# Editing a minibinder against ribosomal RNA small subunit methyltransferase D

The target is ribosomal RNA small subunit methyltransferase D from a Betaproteobacteria bacterium.

Target sequence: MRQTLFNWLGQELHGKTCLDLFAGSGALGFEALSRGSPAVVMVEQNPAVYRALSSNAALLNATRARLLRMDARQFLAQNVQRFEVIFLDPPYGQGWLEKLLPLLGSHLATGGVVYAEAEHELADLPNWRVFKHGKAGGVHYHLLKCADET

Starting binder: SEADLARDLRIDLFQTLRELKRKFRGGNYSRKEMEGFAAEAWKPFAKRFAAAVAEYARKNGGDAAFYAAMGDLPRRSHQVHLNSVEVYLNER

Backbone model:
């Protein structure tokens, strides 16, 4: 399943700014930059993980990545930017998807999408339409659009 | 071109890292086991990188332009693979 996400998004992300709300190692955000995204904001609240993310950014010379050590909800409360792509790959079992999905619509550009990874298939999302879904090794991945976008 | 090759090799690296994360999530591994999986993921990437650069050099009469654009990603990527262990250990 190495290229499934970017088969769905397109192989190129020119003109598409991206947000990685649980950046971890930065693999999703760094791949978006390599595919032509002009800017990626990467949010990570854990200090040890943030140090690893910063180390990776330096090792990769990822100068178009903006790294923020913040809680994801604190970032969203302060953010006024809209993104064409939001990556949402939080720690499992903590209800993050349920907490954050209601907040994300106002942070998307028109036609923007959310990529979400979860331990189960997402269903019954009141303001979201799942238009792509796949499974690999116990991981469910989804591409979501706002349901009320016309 | 050397820019296209560099792009493809970076994408290969990030896909390998995502696969490594999925492996960690699929099991209940010790730090030592995860370090072993990271090393086993890095070695084939390093070989694919070297092969791709050698083919570029054969077609273009050298690899100086590639390394001027790219730096030594295989050596630096070893640490990137090891950092994946720290990332996962701090995720619950």
């Amino acid at each position: 399943m190495r290229q499934t996400l970017f088969n769905w998004l397109g192989q190129e992300l020119h003109g598409k700014t991206c947000l990685d709300l649980f950046a971890g190692s930065g693999a999703l955000g760094f791949e978006a930059l390599s595919r032509g995204s002009p800017a990626v904001v990467m949010v990570e609240q854990n200090p040890a993980v943030y140090r690893a993310l910063s180390s990776n950014a330096a090792l990769l010379n990822a100068t178009r990545a903006r790294l923020l050590r913040m809680d994801a909800r604190q970032f969203l409360a302060q953010n006024v930017q809209r993104f064409e792509v939001i990556f949402l790959d939080p720690p499992y079992g903590q209800g993050w998807l349920e907490k954050l999905l209601p907040l994300l619509g106002s942070h998307l550009a028109t036609g923007g999408v959310v990529y979400a990874e979860a331990e189960h298939e997402l269903a019954d999302l009141p303001n979201w339409r799942v238009f792509k879904h796949g499974k690999a090794g116990g991981v469910h991945y989804h591409l979501l659009k706002c349901a009320d976008e016309t | 071109s050397e820019a296209d090759l560099a792009r493809d090799l970076r994408i290969d690296l990030f896909q390998t890292l995502r696969e490594l994360k999925r492996k960690f999530r699929g099991g209940n591994y010790s730090r030592k086991e995860m370090e072993g999986f990271a090393a086993e993921a890095w070695k084939p990437f390093a070989k694919r990188f070297a092969a791709a650069v050698a083919e570029y050099a054969r077609k273009n009469g050298g690899d100086a332009a590639f390394y001027a654009a790219m730096g030594d990603l295989p050596r630096r990527s070893h640490q990137v693979h090891l950092n994946s262990v720290e990332v996962y250990l701090n995720e619950r």

All structures here are computed, and every outcome is a prediction judged at the modelled interface rather than a measurement.

## Round 1: N83F

Q: What does N83F do in the binder's third helix?

A: It ranks worse than the starting design, our incumbent. N83 hydrogen-bonds to the target's S55 and N56, whereas phenylalanine keeps only the packing against target A52. Binder R76 and Q79 also lose touch with target L59, and binder R25 loses its hydrogen bond to target Y92. The site appears to favor a polar side chain.

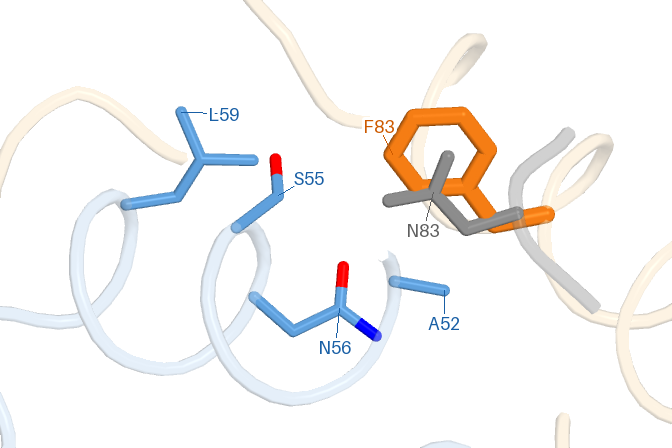
N83F beside target A52, S55, N56 and L59, with the old side chain gray, the new one orange and target residues blue. Here and below, any dashes link polar atoms that lie close in one sampled model; the text follows the consensus of the predictions, so the two can differ.

## Round 2: R92Q

Q: How does R92Q fare at the binder's C-terminus?

A: The prediction is essentially unchanged. Neither side chain holds a steady contact with the target, so the incumbent stays.

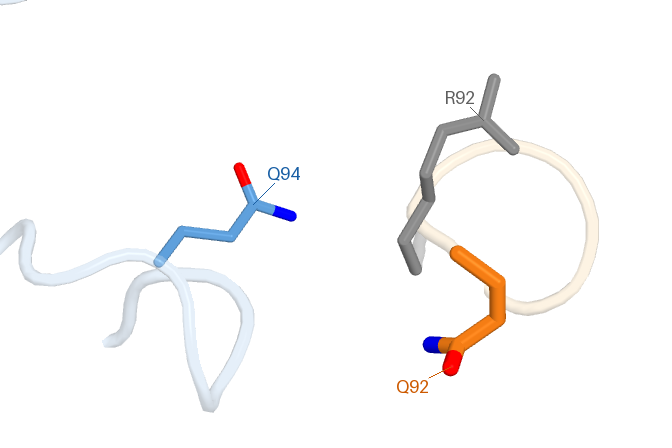
R92Q near target Q94.

## Round 3: F14R

Q: What follows from F14R in the first helix?

A: A large predicted loss. F14 rests against the target's F30, E31 and L60. Arginine adds hydrogen bonds to target S34 and the F30 backbone but no longer reaches L60. These bonds probably cannot repay the cost of replacing an aromatic ring with a charge in a largely hydrophobic patch. F14 is kept.

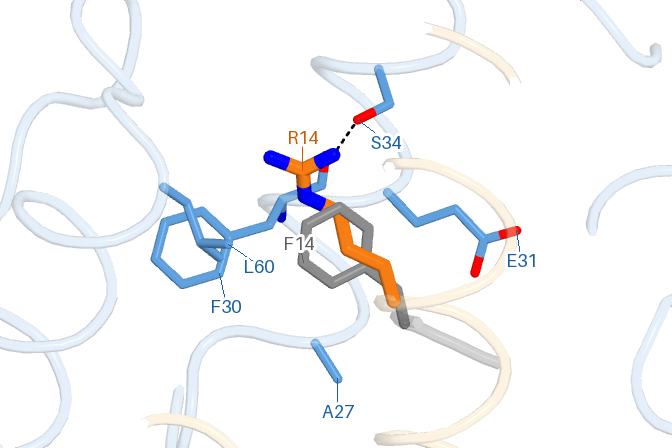
F14R among target A27, F30, E31, S34 and L60.

## Round 4: N83I

Q: What happens with isoleucine at position 83, in N83I?

A: It comes out far behind in the prediction. Like phenylalanine, isoleucine touches target A52 but cannot hydrogen-bond to S55 or N56. Binder R76, Q79 and V80 all let go of target L59, and new contacts with target L60 and Y115 do not compensate. Both substitutions suggest that N83's amide helps seat this helix, and it stays.

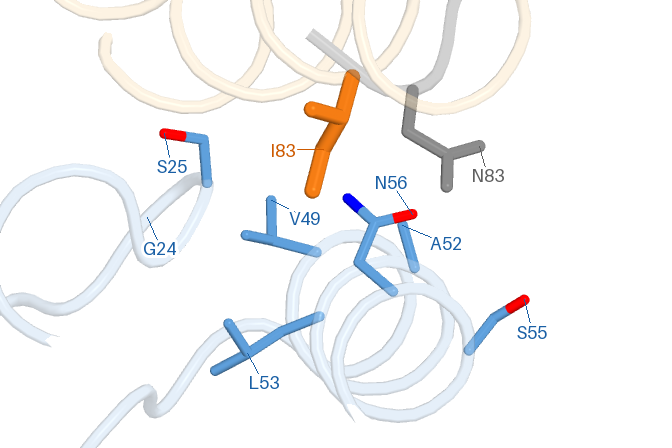
N83I with target residues including A52, S55 and N56.

## Round 5: T16S

Q: Does T16S in the first helix change the ranking?

A: Not appreciably. T16 only grazes the target's R2, and serine, a methyl group smaller, makes no lasting contact. The incumbent stands.

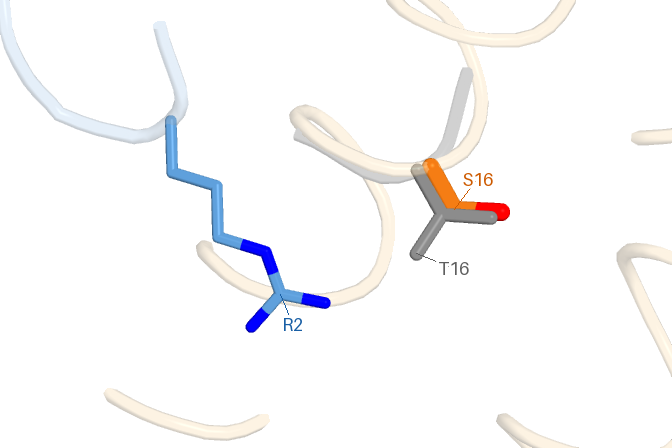
T16S near target R2.

## Round 6: N90Q

Q: What does N90Q do at the end of the third helix?

A: It ranks level with the incumbent and is not adopted. The longer amide keeps N90's contact with target V49, reaches A48 and hydrogen-bonds to N46. Bonds at the edge of an interface compete with water, which may be why this adds little.

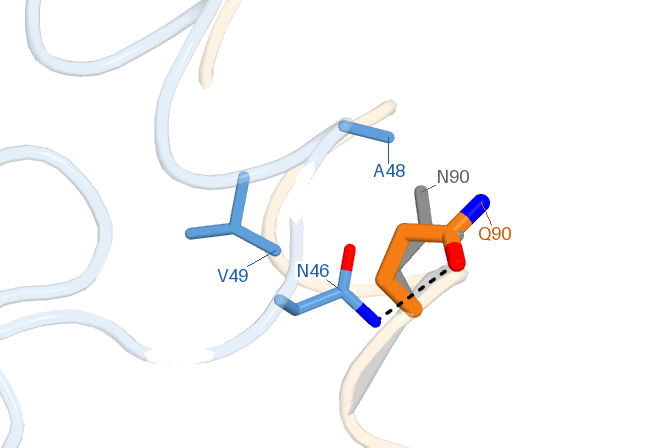
N90Q beside target N46, A48 and V49.

## Round 7: E19D

Q: How does E19D fare in the first helix?

A: It is computed to be neutral. The shorter aspartate preserves E19's salt bridge to the target's R2 but gives up the packing against it. E19 remains.

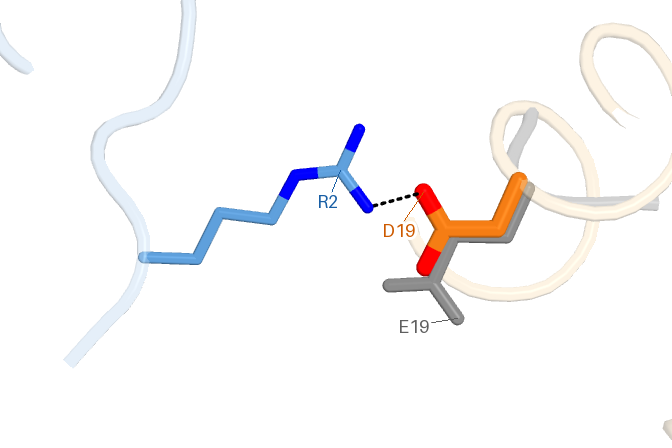
E19D beside target R2.

## Round 8: N90E

Q: What comes of placing an acid at position 90, with N90E?

A: The prediction hardly moves, so N90 stays. Much like glutamine, glutamate hydrogen-bonds to target N46 and lies against A48 and V49. Neither the added reach nor the charge seems to matter.

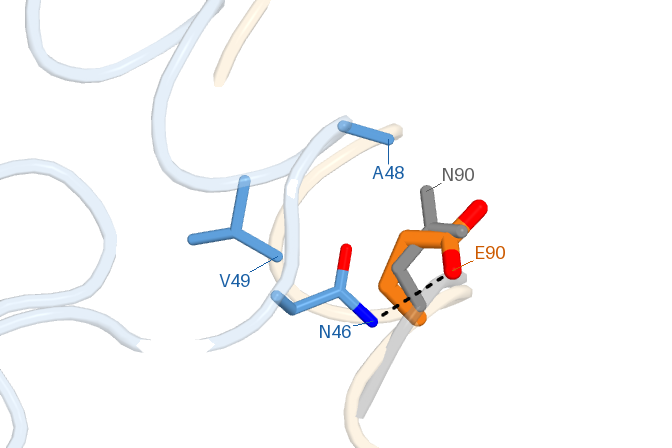
N90E beside target N46, A48 and V49.

## Round 9: R76N

Q: What is the effect of R76N in the third helix?

A: It ties with the incumbent and is set aside. Asparagine, like arginine, leans on the target's L59 and hydrogen-bonds to its backbone. A hydrogen-bond donor seems to suffice here, charged or not.

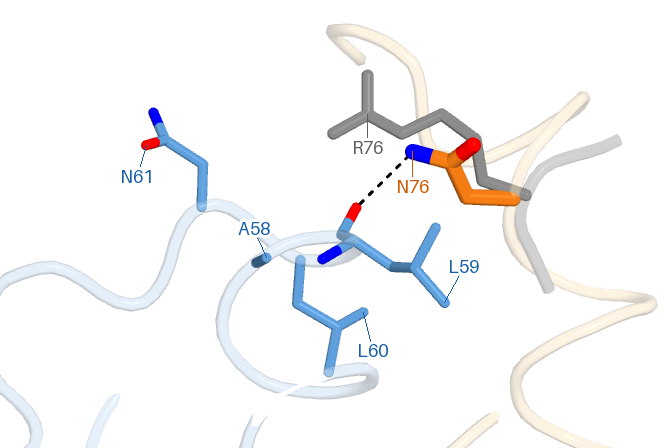
R76N beside target A58, L59, L60 and N61.

## Round 10: E19A

Q: What happens when E19A trims position 19 to a methyl group?

A: The design ranks about the same, and the incumbent holds. Alanine loses both the salt bridge and the packing with target R2, suggesting that this pairing contributes little.

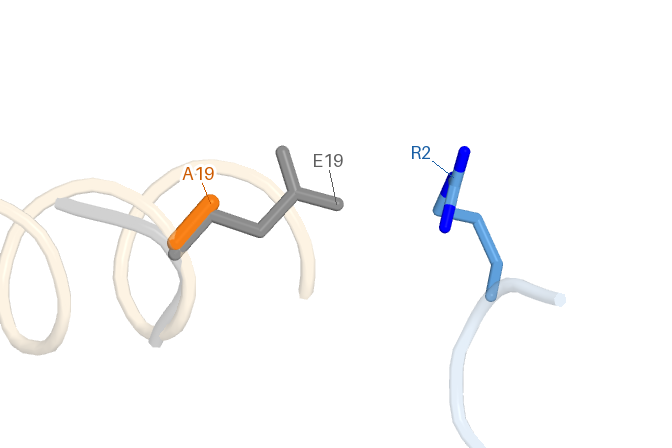
E19A near target R2.

## Round 11: Y56F

Q: How does Y56F in the second helix turn out?

A: There is no clear predicted gain or loss. The edit removes a hydroxyl away from the interface, where neither ring engages the target. Y56 is retained.

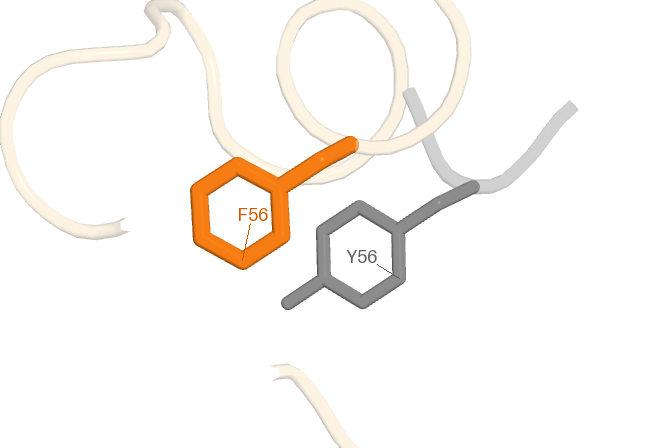
Y56F, with no target residue close enough to draw.

## Round 12: R22M

Q: What does R22M do in the first helix?

A: It is computed to be favorable and becomes the incumbent. R22 only brushes the target's V139, while methionine settles against M1, A136 and V139. A flexible, uncharged side chain plausibly suits these nonpolar neighbors better. Binder K21 also gains a salt bridge to target E117, although binder R25 loses its hydrogen bond to target Y92.

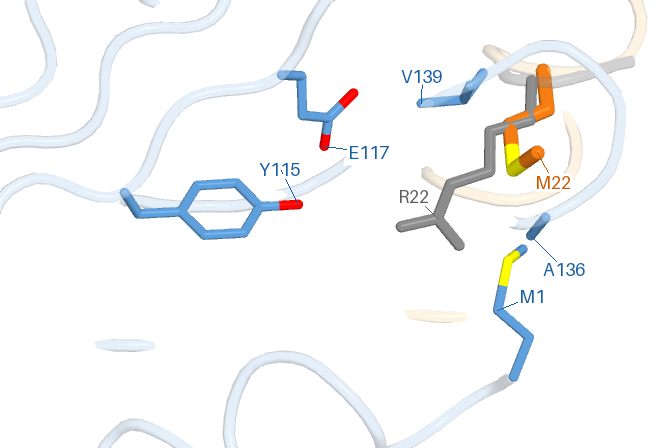
R22M among target M1, Y115, E117, A136 and V139.

## Round 13: P74F

Q: With M22 in place, how does P74F in the third helix fare?

A: It comes out ahead in the prediction and joins M22 in the new incumbent. Neither residue at position 74 makes steady target contact, so direct contacts do not explain the gain. Proline disrupts helical hydrogen bonding, and replacing it may let the binder sit differently. The first helix does change partners: binder R7 and I11 pick up target S34, F14 takes over target A27 from L17, and R7 and R10 lose backbone hydrogen bonds to target Q11 and L60.

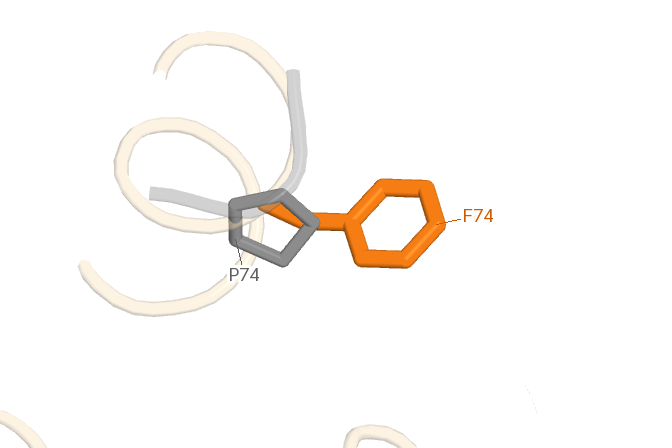
P74F, with no target residue close enough to draw.

## Round 14: Q79H

Q: What does Q79H change in the third helix?

A: Little in the prediction. Histidine rests on the target's L59 just as glutamine does, and the incumbent keeps Q79.

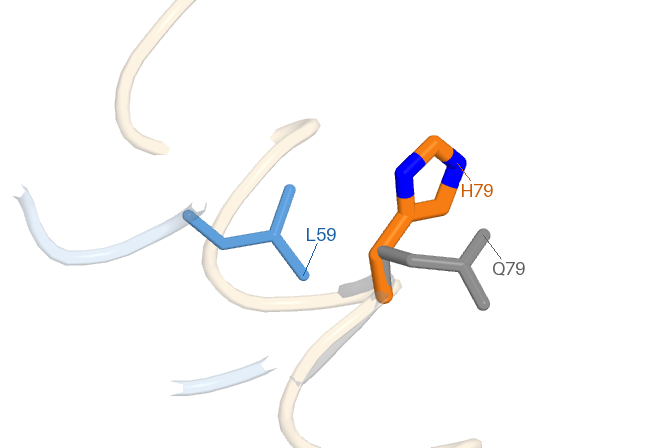
Q79H beside target L59.

## Round 15: E19F

Q: How does an aromatic ring fare at position 19, in E19F?

A: It ranks alongside the incumbent and is not carried forward. Phenylalanine gives up the salt bridge to target R2 and only skims M1 and R2. With aspartate and alanine also neutral, this position looks permissive.

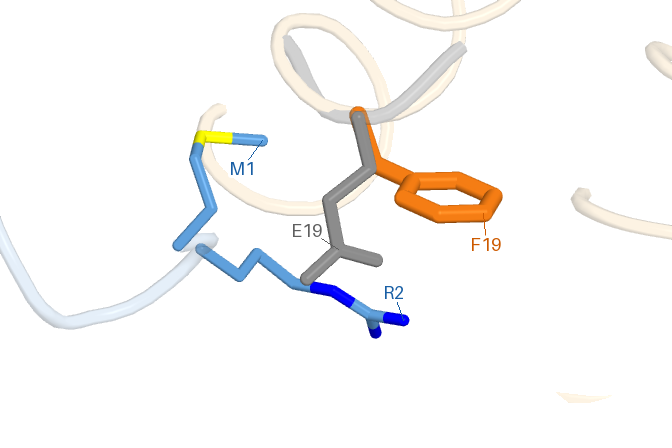
E19F near target M1 and R2.

## Round 16: G26S

Q: What results from G26S in the first helix?

A: The computed effect is neutral. Glycine lies at the fringe of the target's G138 and V139, and serine touches G137 instead, apparently too small a change to matter. G26 stays.

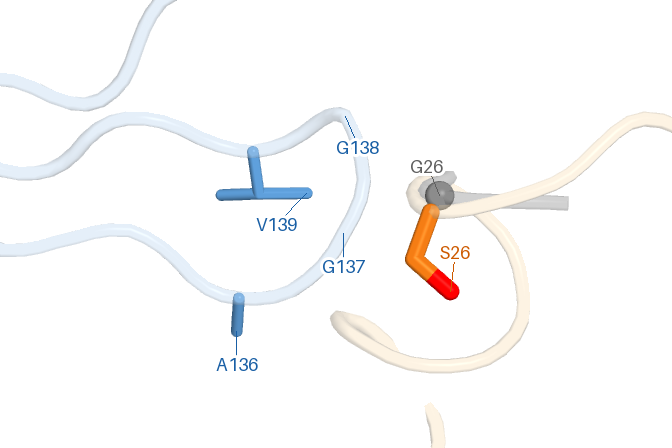
G26S beside target A136, G137, G138 and V139.

## The design with R22M and P74F

The best design carries R22M and P74F. It ranks far better than the start, and its interface is predicted with confidence.

Final binder: SEADLARDLRIDLFQTLRELKMKFRGGNYSRKEMEGFAAEAWKPFAKRFAAAVAEYARKNGGDAAFYAAMGDLFRRSHQVHLNSVEVYLNER

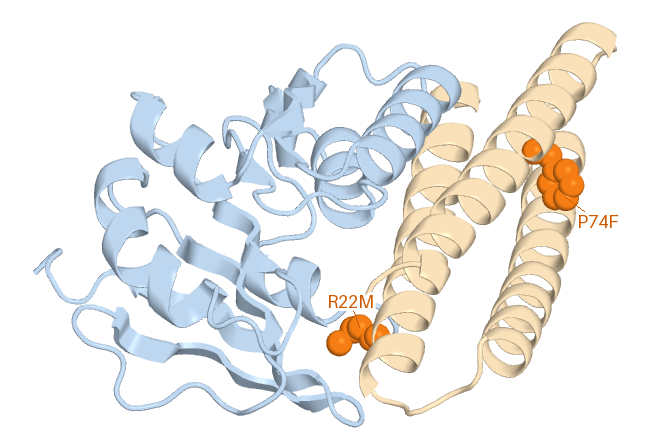
The final complex, with the target pale blue, the binder pale orange and the side chains that differ from the start as orange spheres.

## What the predictions favor against this target

The binder's first and third helices carry the modelled interface. The predictions favor aromatic F14 against target A27, F30, E31 and L60, and polar N83 hydrogen-bonding to target S55 and N56. Position 22 does better with methionine than arginine, and in the final model it lies on target V139 and Y141. Phenylalanine is favored over proline at position 74, probably for an indirect reason.

Other modelled contacts go untested by edits. Binder K21 and R25 pair with target D89, R25 also with E117, and binder R7 and D12 with target E12 and R2, respectively. Binder I11, V80 and V87 supply nonpolar packing.

Positions 16, 19, 26, 56, 76, 79, 90 and 92 tolerate the edits tried, though none brings a predicted gain. The predictions argue against trading the ring at position 14 for a charge, or the amide at position 83 for a hydrophobic side chain.